User: The target is a putative acetyltransferase from Marinilabiliaceae, and the binder is a 90-residue minibinder.
Target sequence: MKYVRWLCNYLLRIINYLFPIPWQVHSFNKKKNIAGQNQDGIQIHALFAKRKIAGWVWLTIGRYYSADHYPYGVIYSLGVATVFRRLGIGKTLIAQCLQLGKENGLKELVVLVLNSNKRALLFYNKLGFKDAQKGLYPEQYSLETSLFPSTNYTVLVISTQHKS
Starting binder, the first parent sequence: MLEEIIEAFRGLSRDEQIQLFDEFLDDLGEANGPPFVEESEEGASEEALRAQAQFPKPTKDGGYDLSDKEVEAVMRYFDRIKEKYRKKKQ

Backbone model:
């Protein structure tokens, strides 16, 4: 079984590389309850065949202000279905968050990543996110500390004016 | 074996390739994303919010982390690719 599993994994990756499965972005406004409060946001999907969700992310657009009273958005629920990975979907979904965040007047976007999740930390770092807790104003972001304790999570930030 | 499957897939139209992948996804199961995120108006549990804060999930070898049932679905996908190509050549 291990040899067959390795071969399936290898061949599937090659087929997906040579014949990339098509997908397209679709977004819509959607409210979600976060820690007992309704939050305005935008749901963004990567859709295969206009109906199957290959990737997803939700971006807040209405309720977060920095200590300096400028608005920022929080990225939640970023995911890519296993067999759709390595197609650039994650990067594209974040680029959509940046574009839609800018269109909605957000100056920065924030994401929280488990300290132990080195892949996610690398992923966001390659996209230009920086560690806000090592920045000049680490208390600048009013985040849900009961859900995301700072001992376990790194706060990453990117400007909506970021070019990458 | 590898070249046989690749050549068969290359010999199919784009619509045929997409249809076969769609059938493969059906065999893997319908939950290739969080449907609850799409359809829920209720508050998320703490566990769901913590799960949503992680991306990508860690894997030991960086591959597709396929279960035994998922391997079977992949093998059927490859078999359907070969069979569709064989019928097309008839």
């Amino acid at each position: 079984m291990k040899y067959v599993r390795w071969l399936c994994n290898y061949l599937l990756r090659i087929i997906n590389y040579l014949f990339p499965i098509p997908w397209q972005v679709h977004s819509f406004n959607k409210k979600k309850n976060i820690a007992g409060q309704n939050q305005d946001g935008i749901q963004i999907h990567a859709l295969f065949a206009k109906r199957k969700i290959a990737g997803w992310v939700w971006l807040t657009i209405g309720r977060y202000y920095s200590a300096d009273h400028y608005p920022y958005g929080v990225i939640y629920s970023l995911g890519v279905a296993t067999v759709f990975r390595r197609l650039g979907i994650g990067k594209t979904l974040i680029a959509q968050c940046l574009q839609l965040g800018k269109e909605n007047g957000l100056k920065e976007l924030v994401v929280l990543v488990l300290n132990s999740n080195k892949r996610a930390l690398l992923f966001y770092n390659k996209l230009g996110f920086k560690d806000a807790q090592k920045g000049l104003y680490p208390e600048q972001y009013s985040l849900e500390t009961s859900l995301f304790p700072s001992t376990n999570y790194t706060v990453l930030v990117i400007s909506t004016q970021h070019k990458s | 074996m590898l070249e046989e499957i690749i050549e068969a897939f290359r010999g199919l139209s784009r619509d045929e390739q997409i249809q076969l992948f769609d059938e493969f996804l059906d065999d893997l199961g319908e939950a290739n994303g969080p449907p609850f995120v799409e359809e829920s108006e209720e508050g998320a549990s703490e566990e769901a919010l913590r799960a949503q804060a992680q991306f990508p999930k860690p894997t030991k070898d960086g591959g597709y982390d396929l279960s035994d049932k998922e391997v079977e679905a992949v093998m059927r996908y490859f078999d359907r690719i070969k069979e569709k190509y064989r019928k097309k050549k008839q």
Structures and outcomes alike are computed, not measured: each verdict on binding is a prediction drawn from a modelled interface.
The first trial combines I18F, E46Y and F78Y. In the binder, I18 on helix 2 packs against the target's P22 and F48, E46 on helix 3 lies along L147, and F78 on helix 4 sits among C8, L11, L12 and I15. With all of them in, would the complex be more or less stable?

Advisor: Much less stable, by prediction, so the parent sequence stays. The model finds no placement it trusts, leaving no new contacts to read. One plausible factor is the hydroxyl that F78Y brings into a greasy pocket, but the mutations came together and none can be singled out.

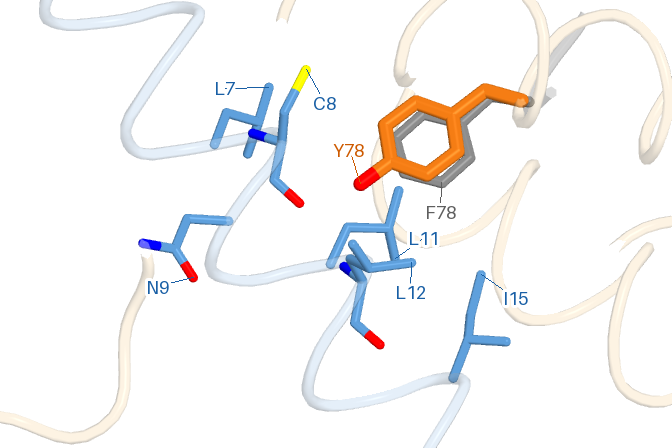
F78Y in close-up, with the old side chain gray, the new one orange and target residues L7, C8, N9, L11, L12 and I15 blue. In every panel, a dashed line is a polar contact in that particular model; a bond that most other predictions lack is treated as absent in the text.

User: Next, F55E with L66F. Both sites are in loops: F55 packs against the target's L78, G79, V80 and F123, while L66 offers a backbone hydrogen bond to R5. Does the pair confer improved recognition?

Advisor: No; predicted recognition is about unchanged, and the parent sequence stands. E55 keeps only a faint touch on V80, but F66 holds the backbone bond and adds packing on N9, L12 and V83. The new aromatic surface may offset what is lost at 55.

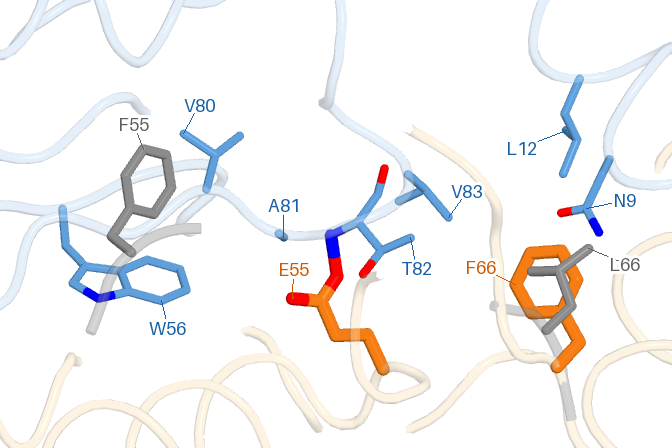
F55E and L66F in close-up, with target residues N9, L12, W56, V80, A81, T82 and V83.

User: Now D65N alone. D65 is a loop residue that only grazes the target's N9. Is the binder improved by it?

Advisor: It appears not; the prediction is about level, and D65 stays in the parent sequence. N65 merely grazes T82, while binder residues P34 and P56 pick up packing on I53 and R85. D65 had no charged partner on the target, which probably explains why losing its charge costs little.

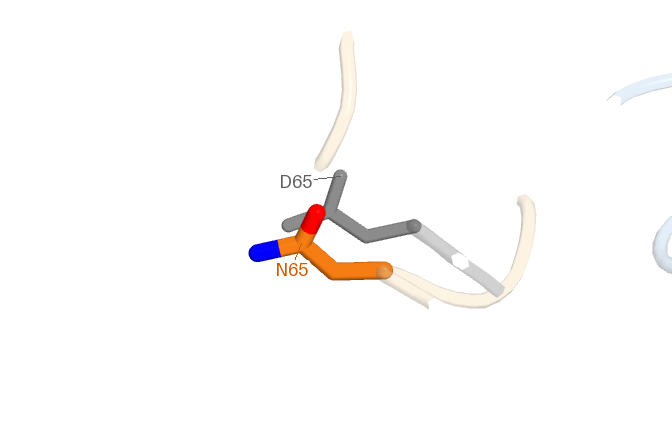
D65N in close-up, with no target residue close enough to be drawn.

User: The next trial joins Q17V, D22L and E46Q. On helix 2, Q17 grazes the target's F19, and D22 packs on F48, forms salt bridges with R51 and K52 and has a backbone hydrogen bond to K52. E46, on helix 3, packs on L147. Is this variant predicted to bind less well than the parent sequence?

Advisor: Yes, it is predicted to bind far less well, and nothing is carried forward. No trustworthy pose emerges. A likely contributor is D22L, since leucine has no charge to pair with R51 and K52, though the trial can't separate it from its companions.

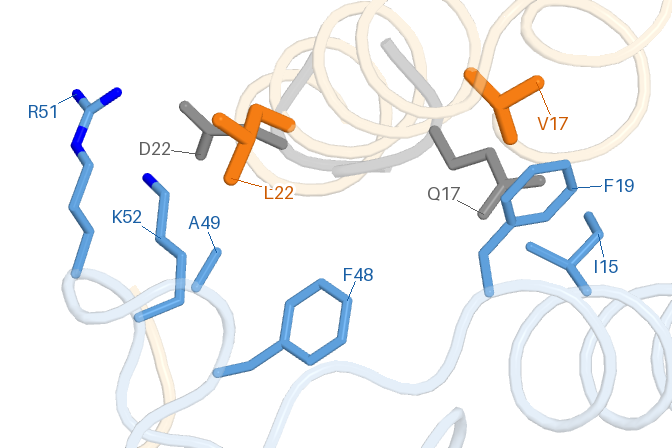
D22L and Q17V in close-up, with target residues I15, F19, F48, A49, R51 and K52.

User: Then F9W, F24V and D68N. F9 on helix 1 packs on the target's I15 and F19, F24 on helix 2 on L12 and V83, and D68 on helix 4 makes a salt bridge with R5. Does this set undermine what the parent sequence does well?

Advisor: Yes, the prediction is that it undermines it badly, and the parent sequence is kept. Again the model can't settle on a pose. Asparagine is neutral, so the salt bridge to R5 would go, which may be part of the cause; the share due to each mutation is unknown.

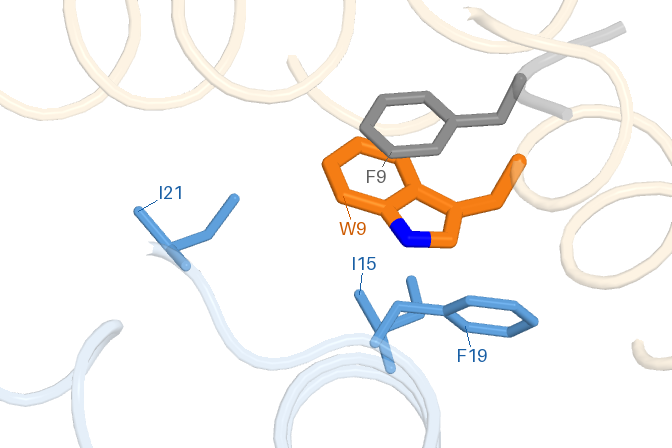
F9W in close-up, with target residues I15, F19 and I21.

User: Consider three tyrosines: L49Y, F55Y and L66Y. L49 on helix 3 packs on the target's L147, F55 on L78, G79, V80 and F123, and L66 has its backbone bond to R5. More stable or less?

Advisor: Less stable, the model predicts, so the parent sequence is unchanged. Yet Y49 trades L147 for F148, Y55 keeps all its neighbours, and Y66 keeps its bond while adding C8, N9, T82 and V83. Elsewhere, the one loss is F78's packing on C8. These contacts don't really explain the result.

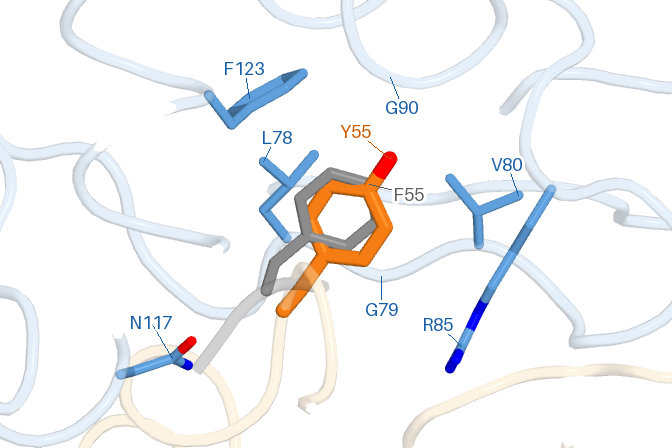
F55Y in close-up, with target residues L78, G79, V80, R85, G90, N117 and F123.

User: Next come I5L and F21E. I5 on helix 1 grazes the target's L11 and I15; F21 on helix 2 packs on I21, F48 and F84. Would recognition improve?

Advisor: No, recognition is predicted to worsen, and neither mutation is kept. L5 packs on L11, but E21 retains only I21. The binder shifts, and F9 loses I15, I18 loses P22, and R14 loses its hydrogen bond to the backbone of P20. A charged side chain probably suits that greasy patch poorly, though I5L came along too.

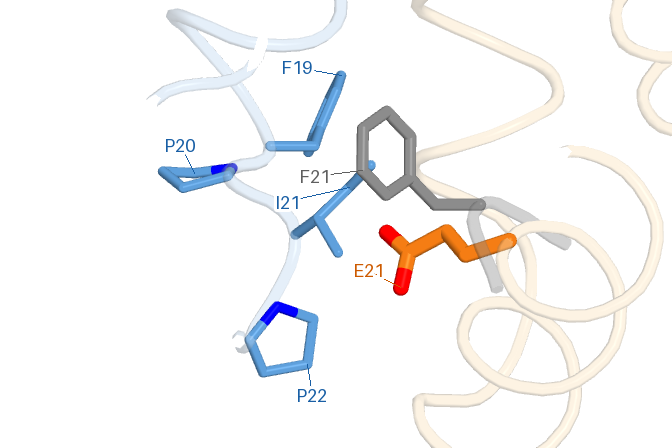
F21E in close-up, with target residues F19, P20, I21 and P22.

User: R50K by itself, then. R50 is on helix 3, just brushing the target's S146, L147 and Y153. Is the binder improved?

Advisor: It appears not; predicted binding is about the same, and R50 remains. K50 packs on L147. The swap keeps the positive charge at the rim of the interface, which fits with so little changing.

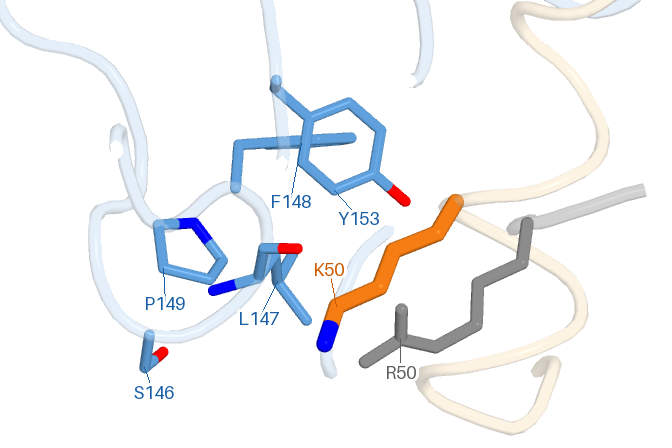
R50K in close-up, with target residues S146, L147, F148, P149 and Y153.

User: What about N32D with E39M? N32, on helix 2, grazes the target's I53, and E39, in the loop that follows, grazes K30. Would the variant be expected to bind less well than the parent sequence?

Advisor: No; it is predicted to bind better, and both mutations enter the parent sequence. D32 has no steady contact, whereas M39 packs on H26 and L47 and pairs backbone to backbone with R51. The pose shifts, and contacts are both gained and lost elsewhere. The greasy methionine probably suits H26 and L47 better than a glutamate, but the two mutations weren't tested apart.

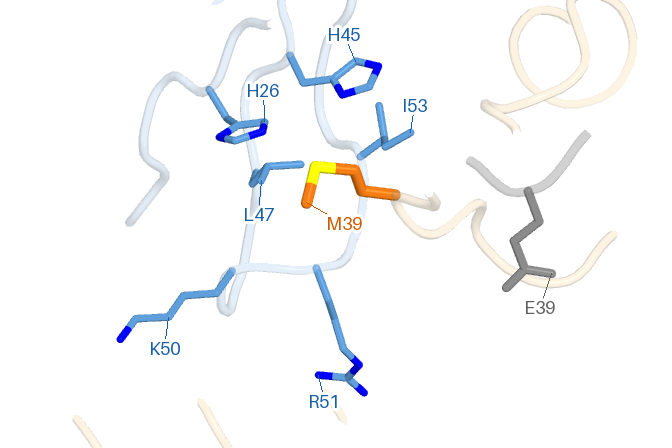
E39M in close-up, with target residues H26, H45, L47, K50, R51 and I53.

User: On that new parent sequence, try M1W, I6P and E38R. M1 grazes the target's L7, I6 on helix 1 packs on L11 and I14, and E38, beside M39, packs on R51 and forms salt bridges with R51 and K52. Does the trio undermine the parent sequence?

Advisor: Yes, it is predicted to undermine it, so the parent sequence stays. W1 packs on L7 and P6 keeps L11 and I14, but R38 has no steady contact. Arginine carries the same charge as R51 and K52, a likely reason for that loss, though the other mutations may also contribute.

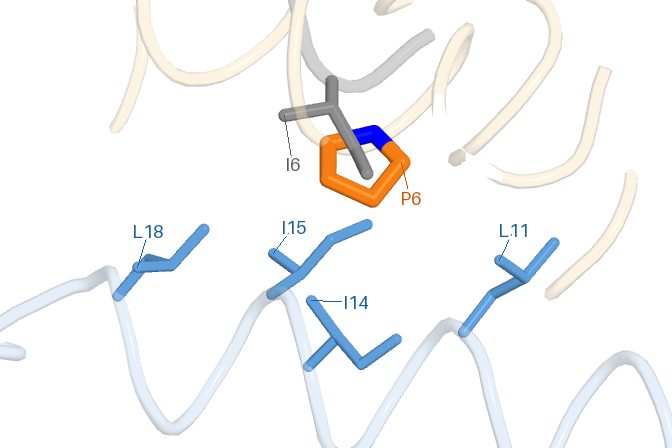
I6P in close-up, with target residues L11, I14, I15 and L18.

User: Now M39E with P56L. M39 has its packing on the target's H26 and L47 and its backbone pairing with R51; P56, in a loop, packs on T82 and V83 with a backbone hydrogen bond to T82. More stable or less?

Advisor: Far less stable, by prediction, and neither change is kept. E39 only skims K30 and K32, and L56 moves to F123. The pose shifts as well. Loss of the greasy contact at 39 is a reasonable suspect, but P56L changed at the same time.

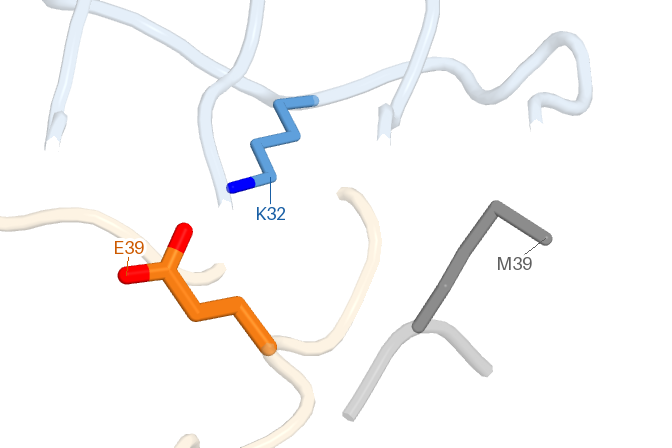
M39E in close-up, with target residue K32.

User: Q17L and G63I follow. Q17 grazes the target's F19, and G63, in a loop, lies near N9 and R13. Does the pair improve recognition?

Advisor: No, the model expects recognition to worsen, and the parent sequence holds. L17 grazes I21 and I63 packs on N9, but the binder now sits differently on the target. Adding bulk where there was only a glycine may force that move; the trial doesn't prove it.

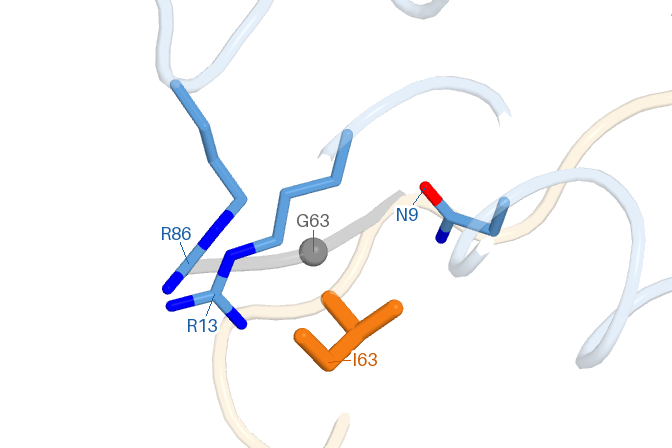
G63I in close-up, with target residues N9, R13 and R86.

User: Back to position 39 with a single change, M39Y. M39 still packs on the target's H26 and L47 and pairs with R51 through its backbone. Is the binder improved?

Advisor: It appears so: binding is predicted to be better, and Y39 joins the parent sequence. It keeps the backbone pairing and packs on H26, F28, H45, L47 and R51. The larger aromatic ring likely covers more of this patch, and here no other mutation shares the credit.

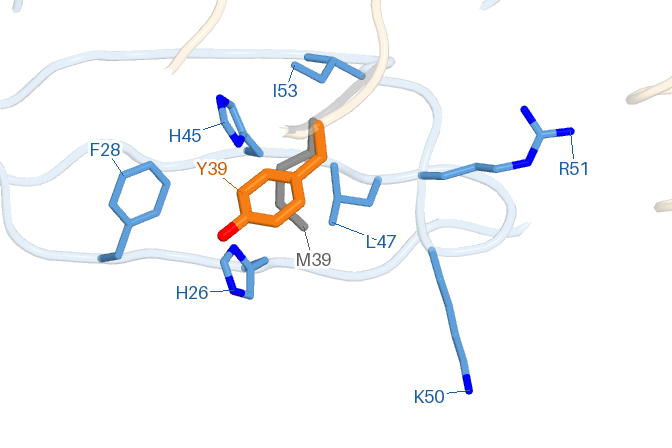
M39Y in close-up, with target residues H26, F28, H45, L47, K50, R51 and I53.

User: Then I6L, G63R and V74L. I6 packs on the target's L11 and I14, G63 lies near N9 and R13, and V74 on helix 4 packs on C8 and L12. Is the variant predicted to bind less well than the parent sequence?

Advisor: Yes, it is predicted to bind less well, and none of these is adopted. L6 adds I15 and L74 keeps its neighbours. R63 packs on N9 but lies close to R13, and two like charges there may be unfavorable. F24, P56 and Y64 each lose some packing too, so the blame stays shared.

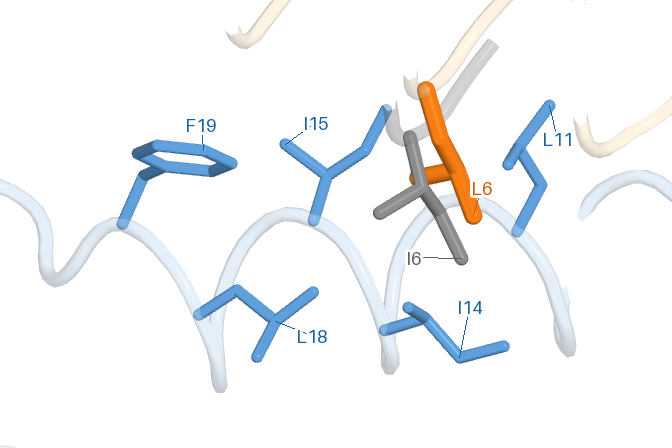
I6L in close-up, with target residues L11, I14, I15, L18 and F19.

User: Next, F9Y, D32N and P58R. F9 packs on the target's I15 and F19, D32 has no steady contact, and P58, in a loop, packs on T82 and R85. Does this combination undermine the parent sequence?

Advisor: No, it is predicted to build on it, and all of it is carried forward, returning position 32 to its original asparagine. Y9 keeps I15 and F19, and N32 still touches nothing steadily. R58 packs on T82 and its side chain hydrogen-bonds to that residue's backbone, despite lying near the like-charged R86. That new polar contact may help, but the mutations weren't separated.

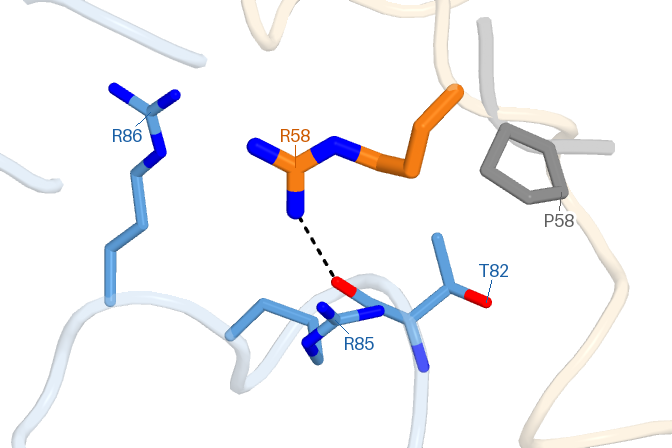
P58R in close-up, with target residues T82, R85 and R86.

User: P56E alone comes next. The binder's P56 now packs on the target's V83. More stable or less?

Advisor: Far less stable, the model predicts, so P56 stays. E56 hydrogen-bonds to the target's W56 and S77, but the pose shifts: D22 loses its salt bridge with R51, and F36 loses A81 and F84. A charged residue in place of a greasy one probably fits badly beside V83, and the new bonds don't make up for it.

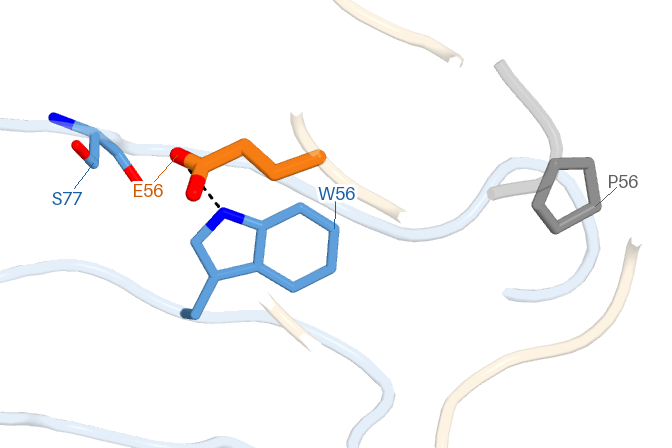
P56E in close-up, with target residues W56 and S77.

User: And F55M? In this parent sequence, F55 makes a backbone hydrogen bond to the target's T82. Would recognition improve?

Advisor: No; predicted recognition is about the same, and F55 is kept. M55 only grazes T82 and V83, and D61's salt bridge with R13 disappears. The contacts alone would suggest a loss, so they don't explain the even result.

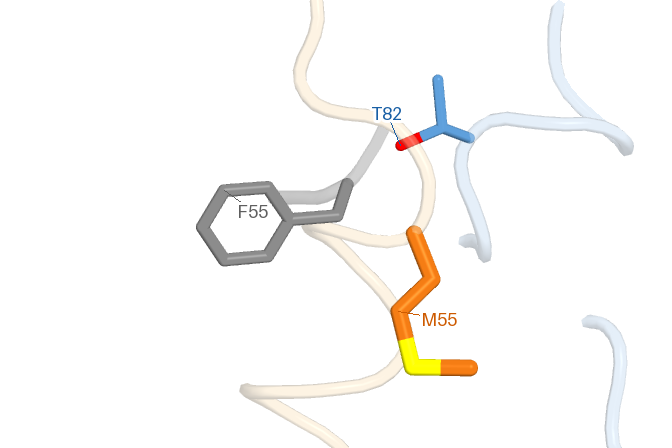
F55M in close-up, with target residue T82.

User: Which design is the overall best, then?

Advisor: The parent sequence that F55M was tried on. It differs from the start by F9Y, E39Y and P58R, and is predicted to bind far better than the start.
Best design: MLEEIIEAYRGLSRDEQIQLFDEFLDDLGEANGPPFVEYSEEGASEEALRAQAQFPKRTKDGGYDLSDKEVEAVMRYFDRIKEKYRKKKQ

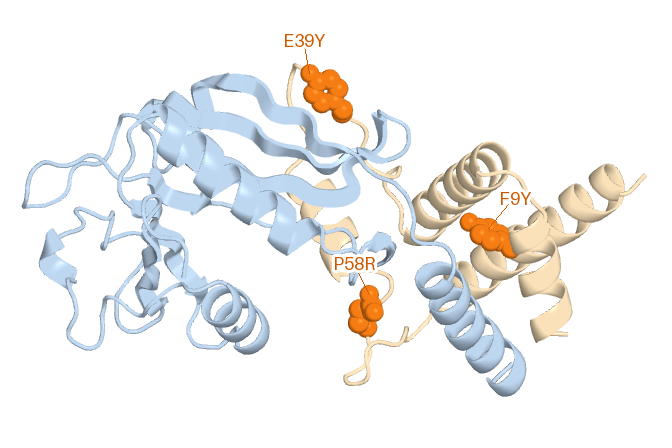
The whole complex, with the target pale blue, the binder pale orange and the side chains that differ from the start shown as orange spheres.

User: So what does this target want from a binder?

Advisor: The predictions favor greasy helix faces flanked by acids. I6, Y9, I18, F21, F24 and L25 on helices 1 and 2, with V74, M75 and F78 on helix 4, cover the target's greasy surface, including L11, L12, I15, F48 and F84. Trials that put a charge at 21 or a hydroxyl at 78 fared worse, though always in company.

Acids suit the target's basic residues: D22, D26 and E38 face R51 and K52, D61 faces R13, and D68 faces R5. Trials removing the acid at 22, 38 or 68 all did worse, again alongside other changes.

Position 39 gives the clearest lesson: a large aromatic suits the patch around H26, F28 and H45, with tyrosine predicted to beat methionine on its own. Proline is favored at 56, where glutamate alone is predicted to do great harm. Arginine at 58 came with a gain, but its own share is unknown.

Positions 50, 55 and 65 look more forgiving: R50K, F55M and D65N each change little alone. What to avoid is positive charge facing R51 and K52, charge set against the greasy surface and, more tentatively, any side chain at G63, since both trials that added one fared worse.